# Exploring replacements in a minibinder against a Microbacterium tail tube protein

The target is the tail tube protein from Microbacterium.

Target sequence: MADAPNVATYNKSGVIKIGADNFTKGVSSFALVPTTQTEQRVDIGGGVQSLVGDTTWMVQITFDQDWASVGSLSRKSIEWAGETKIIEFTPQTGAEVITVEVVFQPSQIGGASKQVNTATLNLGVNGQPDFSAGA

Starting binder sequence: SNGFFSGMTLDQQAEFLRQQLANTEQSLELARRAGGSEADIRTLEKLVRFYRRELAEVEAEKAAEQQ

Modelled complex:
């Protein structure tokens, strides 16, 4: 099926799985967000040192809220709050698979009326993301 | 609609990826300059390469669309 030229909204054939479930529909973005922080210490002589702390990771998933369907990401985010889950993200067929372990938290509820309401899950990552070759 | 980036134009996808790349590059630069762990640096390098590849693909698609 050819896309219309003037409305070329390009949909990649990516997949996002969380646990055993496929959540690709309704997800508009997936990001790994690293943060590298520094610590400052003052030694006995009064000198200031800046030290790099570990890089921490967060997953951000933007998606359409669906509170009606059993098994939706919205409802699962409540069900899974505080639980550890494995996310597998494949940005397109044959690409590297990104695997991360996250701790779930509830998604936003609500938004502007008469619009598709989106939300963003911000999930802390245990350890580091893994990048597997697609082939 | 099905698939990732549903509802985003190519311009929006490129801007999203540029933001992710910039944040990742900042974290990598900080880790390198201040002596972060080798594991963190290697993982950040992989992510920079991943976002660069994704952005290059979107930019190529934008160029093809304009022909």
């Amino acid at each position: 099926m050819a896309d219309a030229p003037n409305v070329a909204t390009y949909n990649k054939s990516g997949v996002i799985k969380i646990g055993a479930d496929n959540f690709t529909k309704g997800v508009s973005s997936f990001a790994l967000v690293p943060t590298t922080q520094t610590e400052q210490r003052v030694d006995i002589g009064g000198g200031v040192q800046s030290l790099v702390g570990d890089t921490t990771w967060m997953v951000q998933i933007t998606f359409d809220q669906d509170w009606a369907s059993v098994g939706s990401l919205s409802r699962k985010s409540i069900e899974w709050a505080g639980e550890t889950k494995i996310i597998e993200f494949t940005p397109q067929t044959g690409a590297e698979v990104i695997t991360v372990e996250v701790v779930f938290q509830p998604s936003q509820i609500g938004g502007a009326s008469k619009q598709v309401n989106t939300a963003t899950l911000n999930l802390g990552v245990n350890g580091q993301p893994d990048f597997s070759a697609g082939a | 609609s099905n698939g990732f980036f549903s509802g985003m134009t190519l311009d929006q996808q490129a801007e999203f990826l540029r933001q992710q790349l910039a944040n990742t590059e900042q974290s990598l630069e900080l880790a390198r300059r201040a002596g972060g762990s080798e594991a963190d640096i290697r993982t950040l390098e992989k992510l920079v390469r991943f976002y660069r590849r994704e952005l290059a693909e979107v930019e190529a698609e934008k160029a093809a669309e304009q022909q």

All structures and binding outcomes described here are computed predictions, not measurements.

## Gly7 to Arg, Ala34 to Phe

With arginine in place of Gly7 and phenylalanine in place of Ala34, the binder is about level by the score with the starting design, which remains the template, the best design so far and the base for the next replacements. Arg7 gives the binder's loop a salt bridge to target Asp64, while Phe34 reaches beyond target Val52 to Thr38 and Ser50. Losses elsewhere, including the backbone hydrogen bond from binder Ser27 to target Thr36, may offset these gains.

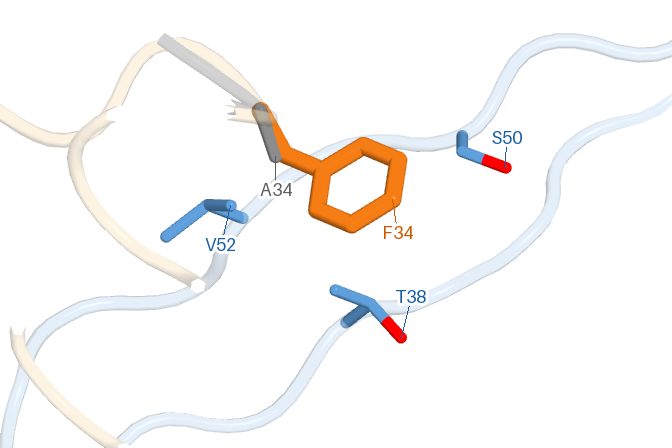
Phenylalanine (orange, new) in place of Ala34 (gray, old), with target Thr38, Ser50 and Val52 in blue. Here and below, any dashes link polar atoms that lie close in one sampled model; the text follows the consensus of the predictions, so the two can differ.

## Ala34 to Leu

Leucine in place of Ala34 makes little difference by the score. The longer side chain on the binder's first helix keeps target Val52 and adds Ser50, but extra bulk here seems to offer little.

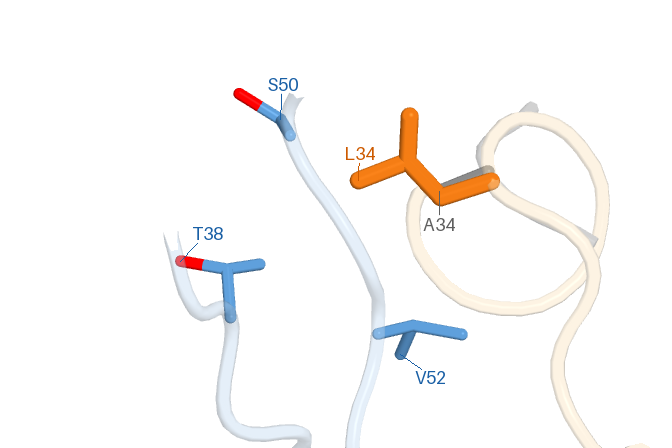
Leucine in place of Ala34, near target Thr38, Ser50 and Val52.

## Phe16 to Trp, Glu61 to Asp

A design with tryptophan in place of Phe16 and aspartate in place of Glu61 is inferior by the score. In the template, Phe16 rests against target Ser29 and Ala31, whereas Glu61 has no lasting contact. The new design cannot be placed reliably. The larger ring may fit poorly against that strand, though neither replacement is tested alone.

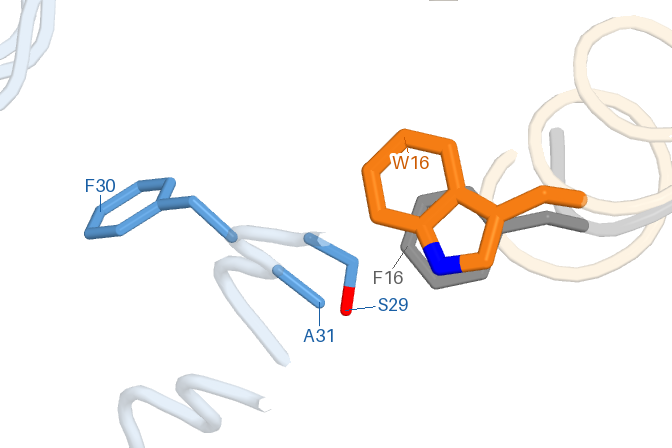
Tryptophan in place of Phe16, with target Ser29, Phe30 and Ala31.

## Leu30 to Val

Valine in place of Leu30 leaves the score essentially unchanged. Either side chain lies against target Thr36, so the smaller one appears sufficient, even though binder Ser27 loses its backbone hydrogen bond to that residue.

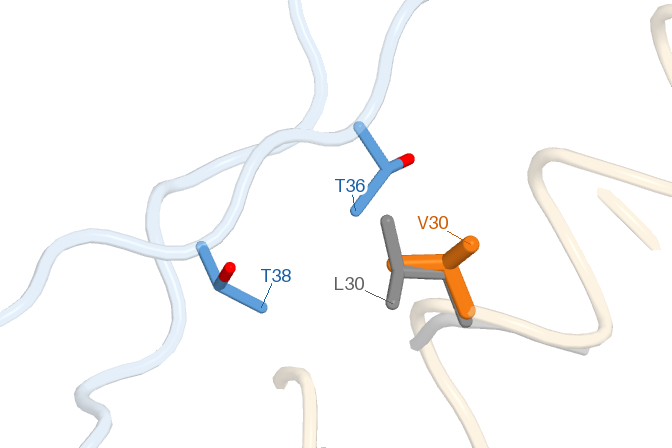
Valine in place of Leu30, beside target Thr36 and Thr38.

## Phe50 to Gly, Tyr51 to Glu

Glycine in place of Phe50 and glutamate in place of Tyr51 make a design far inferior by the score. On the template's second helix, Phe50 covers target Pro91, Ile98 and Phe131, and Tyr51 hydrogen-bonds to the backbone of target Leu32. No dependable binding mode emerges without them. Removing both rings probably uncovers a hydrophobic patch, and glycine may also destabilize the helix.

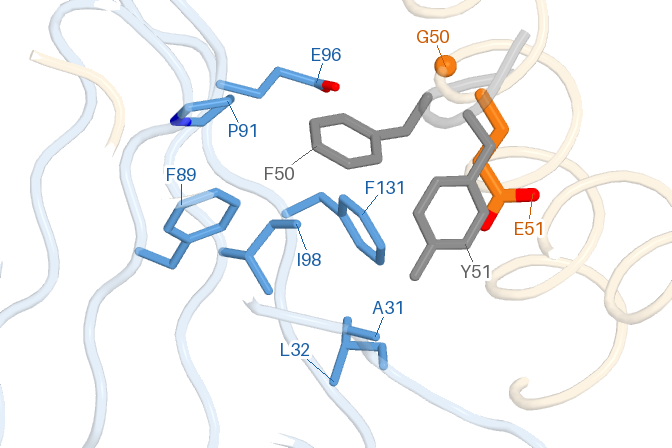
Glycine and glutamate in place of Phe50 and Tyr51, overlaid on the template's pose near target Leu32, Pro91, Ile98 and Phe131.

## Gln13 to Leu, Gln20 to Thr

The design carrying leucine in place of Gln13 and threonine in place of Gln20 is far inferior by the score. Its position on the target is uncertain. In the template, Gln13 only grazes target Tyr10, and Gln20 brushes target Ala31, Leu32 and Val33, so the contacts do not explain a drop this large.

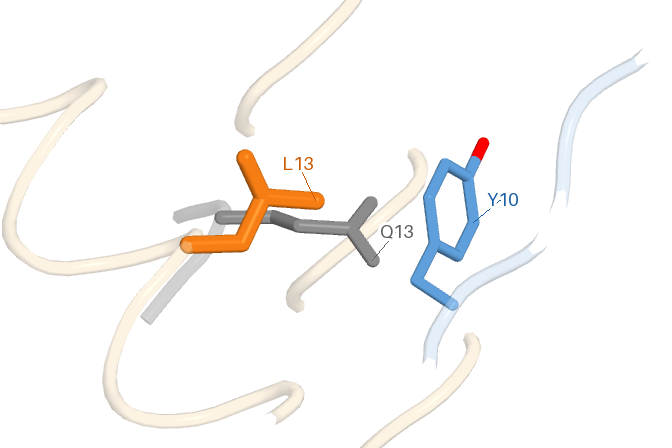
Leucine in place of Gln13, with target Tyr10.

## Phe5 to Ile, Gly7 to Ala

Isoleucine in place of Phe5, together with alanine in place of Gly7, scores on a par with the template. Phe5 only skims the target, and Gly7 and both new residues lack persistent contacts, suggesting that these loop positions contribute little.

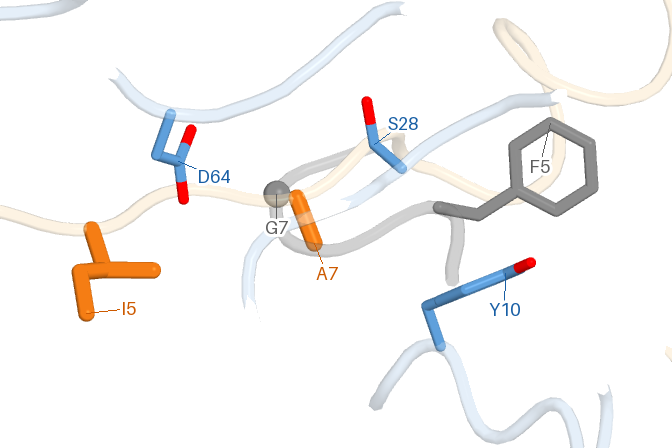
Isoleucine and alanine in place of Phe5 and Gly7, with the old binder overlaid on the new pose near target Tyr10, Ser28 and Asp64.

## Phe4 to Glu, Leu47 to Val

With glutamate in place of Phe4 and valine in place of Leu47, the score hardly moves. Glu4 gives up the ring's contacts with target Val27, Phe30 and Phe89. Val47 keeps target Leu32, Trp57 and Phe131 but loses Pro34. The binder shifts, shedding some polar contacts and bringing its Phe50 against target Phe89, which may partly compensate.

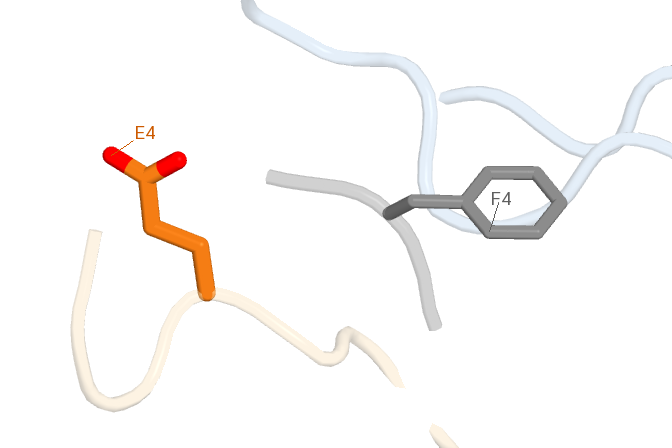
Glutamate in place of Phe4, with the old binder overlaid on the new pose.

## Ser27 to Ala

Alanine in place of Ser27 is superior by the score, and this design becomes the template. Serine's hydrogen bond to the backbone of target Pro34 disappears, but alanine still sits against that proline and keeps the backbone hydrogen bond to target Thr36. A buried hydroxyl must repay the cost of leaving water, so a plain methyl group may suit this spot better.

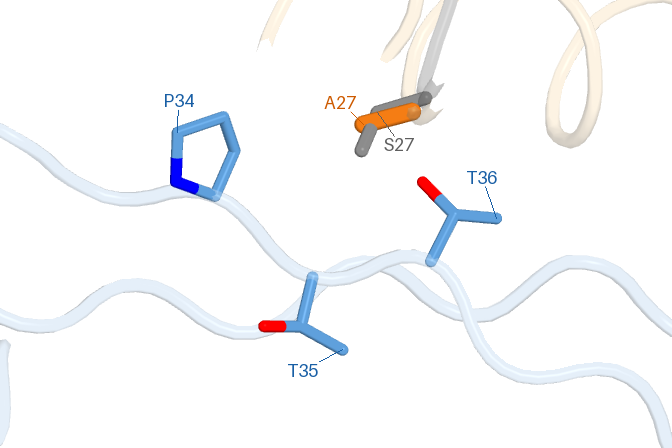
Alanine in place of Ser27, facing target Pro34, Thr35 and Thr36.

## Met8 to Leu

Putting leucine in place of Met8 gives a design inferior by the score. Methionine lightly touches target Ser28 and Ser29, and leucine is similarly marginal at target Tyr10 and Ser28. Binder Arg53 loses its salt bridge to target Glu96, but so does the Glu4 and Val47 design without penalty, leaving the cause unclear.

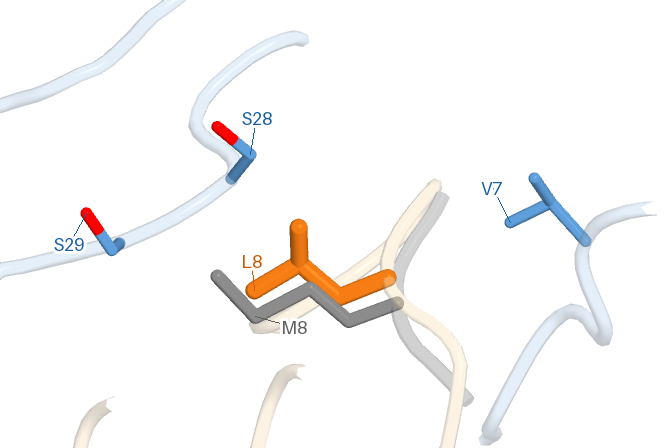
Leucine in place of Met8, near target Val7, Ser28 and Ser29.

## Leu44 to Thr

Threonine in place of Leu44 is far inferior by the score. Leucine reaches from the second helix to target Pro34, Thr55 and Trp57, whereas the threonine design has no reliable placement. A shorter, more polar side chain probably fills this largely nonpolar site poorly, and threonine is also less suited to a helix.

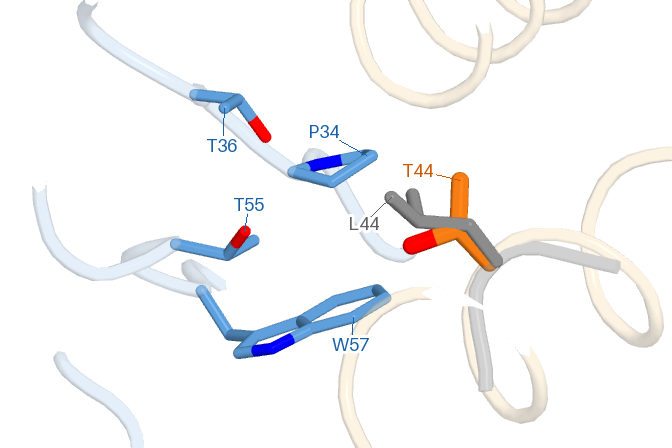
Threonine in place of Leu44, with target Pro34, Thr36, Thr55 and Trp57.

## Phe4 to Met

By the score, methionine in place of Phe4 is roughly equivalent to the template. The ring contacts a broad target patch that includes Ile16, Val27, Phe30 and Phe89, and methionine retains only Phe89. Extensive modelled contact at this loop position apparently counts for little.

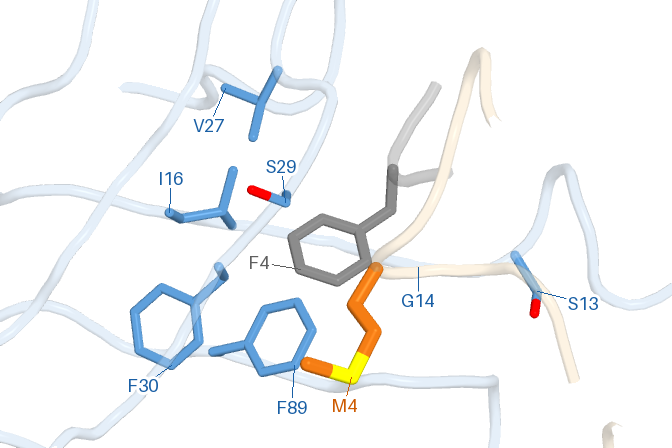
Methionine in place of Phe4, near target Ile16, Val27, Phe30 and Phe89.

## Gly3 to Met, Leu44 to Thr

Combining methionine in place of Gly3 with threonine in place of Leu44 is inferior by the score. Where glycine hardly meets the target, Met3 lies against target Phe30, Ala31 and Phe89 and forms a hydrogen bond between its backbone and Phe30's. Thr44, however, only grazes target Thr55 and Trp57. The drop is smaller than with Thr44 alone, suggesting that Met3 repays part of the loss.

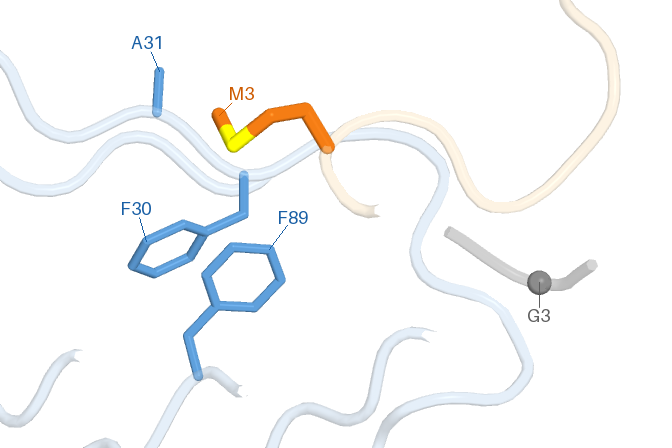
Methionine in place of Gly3, with the old binder overlaid on the new pose beside target Phe30, Ala31 and Phe89.

## Ala34 to Gly

With glycine in place of Ala34, the design is inferior by the score. Both residues make only glancing contact around target Leu51 and Val52, so the interface offers little explanation. Glycine's flexibility may loosen the first helix.

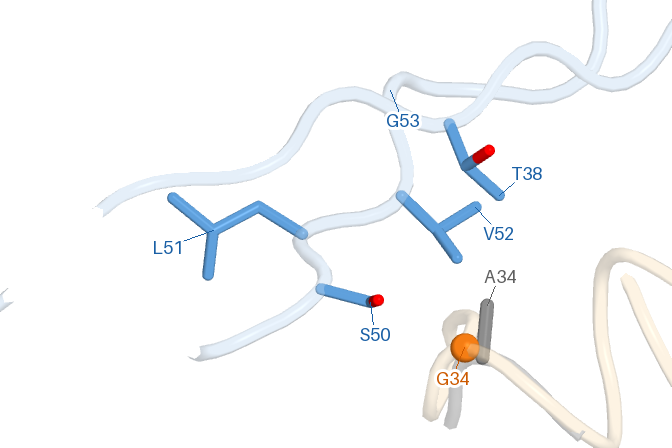
Glycine in place of Ala34, near target Ser50, Leu51, Val52 and Gly53.

## Gly3 to Met, Thr43 to Asn

Methionine in place of Gly3 and asparagine in place of Thr43 yield a design far superior by the score, and both join Ala27 in the template. Met3 reaches target Phe89, which glycine does not. Asn43 preserves threonine's contacts with target Trp57 and Pro129 and its hydrogen bond to target Gln128, while adding target Phe131. Binder Ala39 also settles against Gln128. Better coverage of the aromatic residues may explain the gain, but neither replacement can take sole credit.

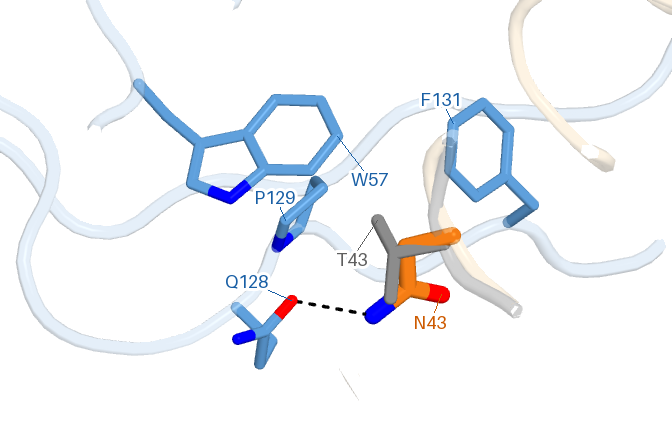
Asparagine in place of Thr43, with target Trp57, Gln128, Pro129 and Phe131.

## Phe16 to Tyr, Phe50 to Glu

Tyrosine in place of Phe16, paired with glutamate in place of Phe50, is far inferior by the score. The template sets Phe16 against target Ala31 and Phe50 against target Pro91 and Ile98, while the new design finds no convincing arrangement. A charge on that nonpolar patch is a plausible cause, although tyrosine's hydroxyl may contribute.

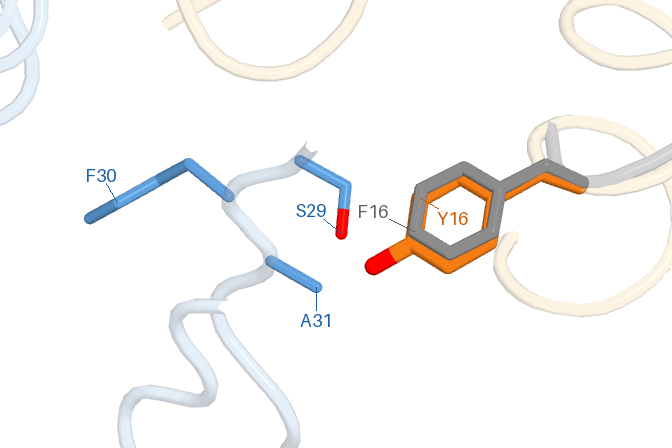
Tyrosine in place of Phe16, overlaid on the template's pose beside target Ser29, Phe30 and Ala31.

## Asn23 to His, Ala39 to Val

A design with histidine in place of Asn23 and valine in place of Ala39 roughly ties with the template by the score. His23 keeps the hydrogen bond to the backbone of target Pro34 and adds packing against target Val33 and Pro34. Val39, like alanine, meets target Gln128. Both seem mainly to preserve existing roles, and neither is carried forward.

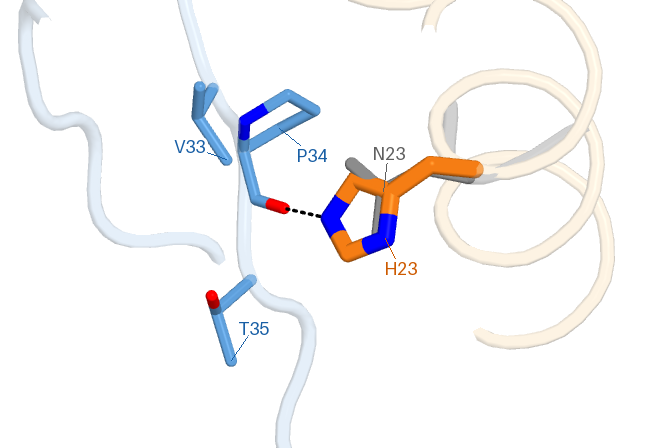
Histidine in place of Asn23, beside target Val33, Pro34 and Thr35.

## Asn2 to Asp, Phe4 to Tyr

Aspartate in place of Asn2 and tyrosine in place of Phe4 leave the score about the same, so the template stands. Asp2 loses the backbone hydrogen bond to target Lys12. Tyr4 rests against target Ser29 and Phe89, whereas Phe4 in this template only skims the surface. The effects may cancel, or both may be small.

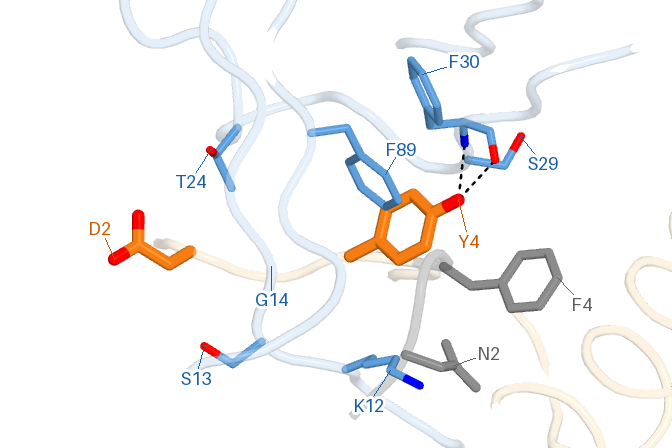
Aspartate and tyrosine in place of Asn2 and Phe4, with the old binder overlaid on the new pose near target Lys12, Ser29 and Phe89.

## The resulting design

The best design carries methionine in place of Gly3, alanine in place of Ser27 and asparagine in place of Thr43. It is far superior to the start by the score, and its interface is predicted with confidence.

Final binder sequence: SNMFFSGMTLDQQAEFLRQQLANTEQALELARRAGGSEADIRNLEKLVRFYRRELAEVEAEKAAEQQ

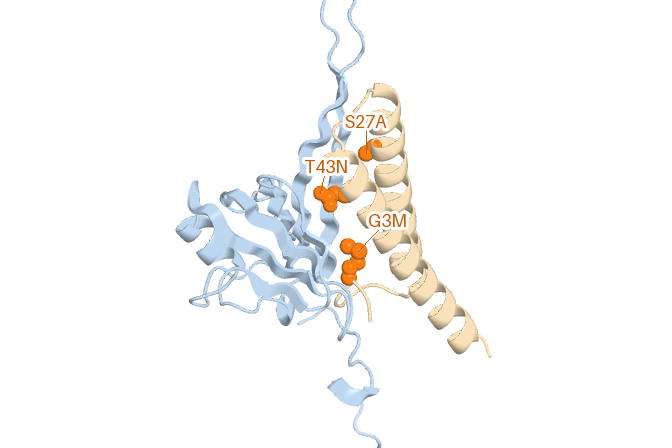
The whole final complex, with the target pale blue, the binder pale orange and the replaced side chains as orange spheres.

## What this target wants from a binder

The predictions favor a hydrophobic face on the binder's second helix, with Leu44, Leu47 and Phe50 covering target Leu32, Pro34, Trp57, Pro91, Ile98 and Phe131. Evidence is clearest for leucine at position 44, while valine appears tolerable at 47. Polar contacts border this face: binder Asp40 and Asn43 meet target Gln128, binder Tyr51 meets the backbone of target Leu32, and binder Arg53 pairs with target Glu96.

On the first helix, the predictions favor alanine over serine at position 27, against target Pro34. Position 23 accepts asparagine or histidine as a hydrogen-bond donor, position 30 accepts leucine or valine, and extra bulk at 34 brings no clear benefit. In the loop, Met3 near target Phe89 is favored in combination with Asn43, whereas positions 4, 5 and 7 are permissive.

The predictions argue against threonine at binder position 44, glycine at 34 and leucine at 8. They also favor keeping Gln13, Phe16, Gln20, Phe50 and Tyr51, although that evidence comes only from paired replacements.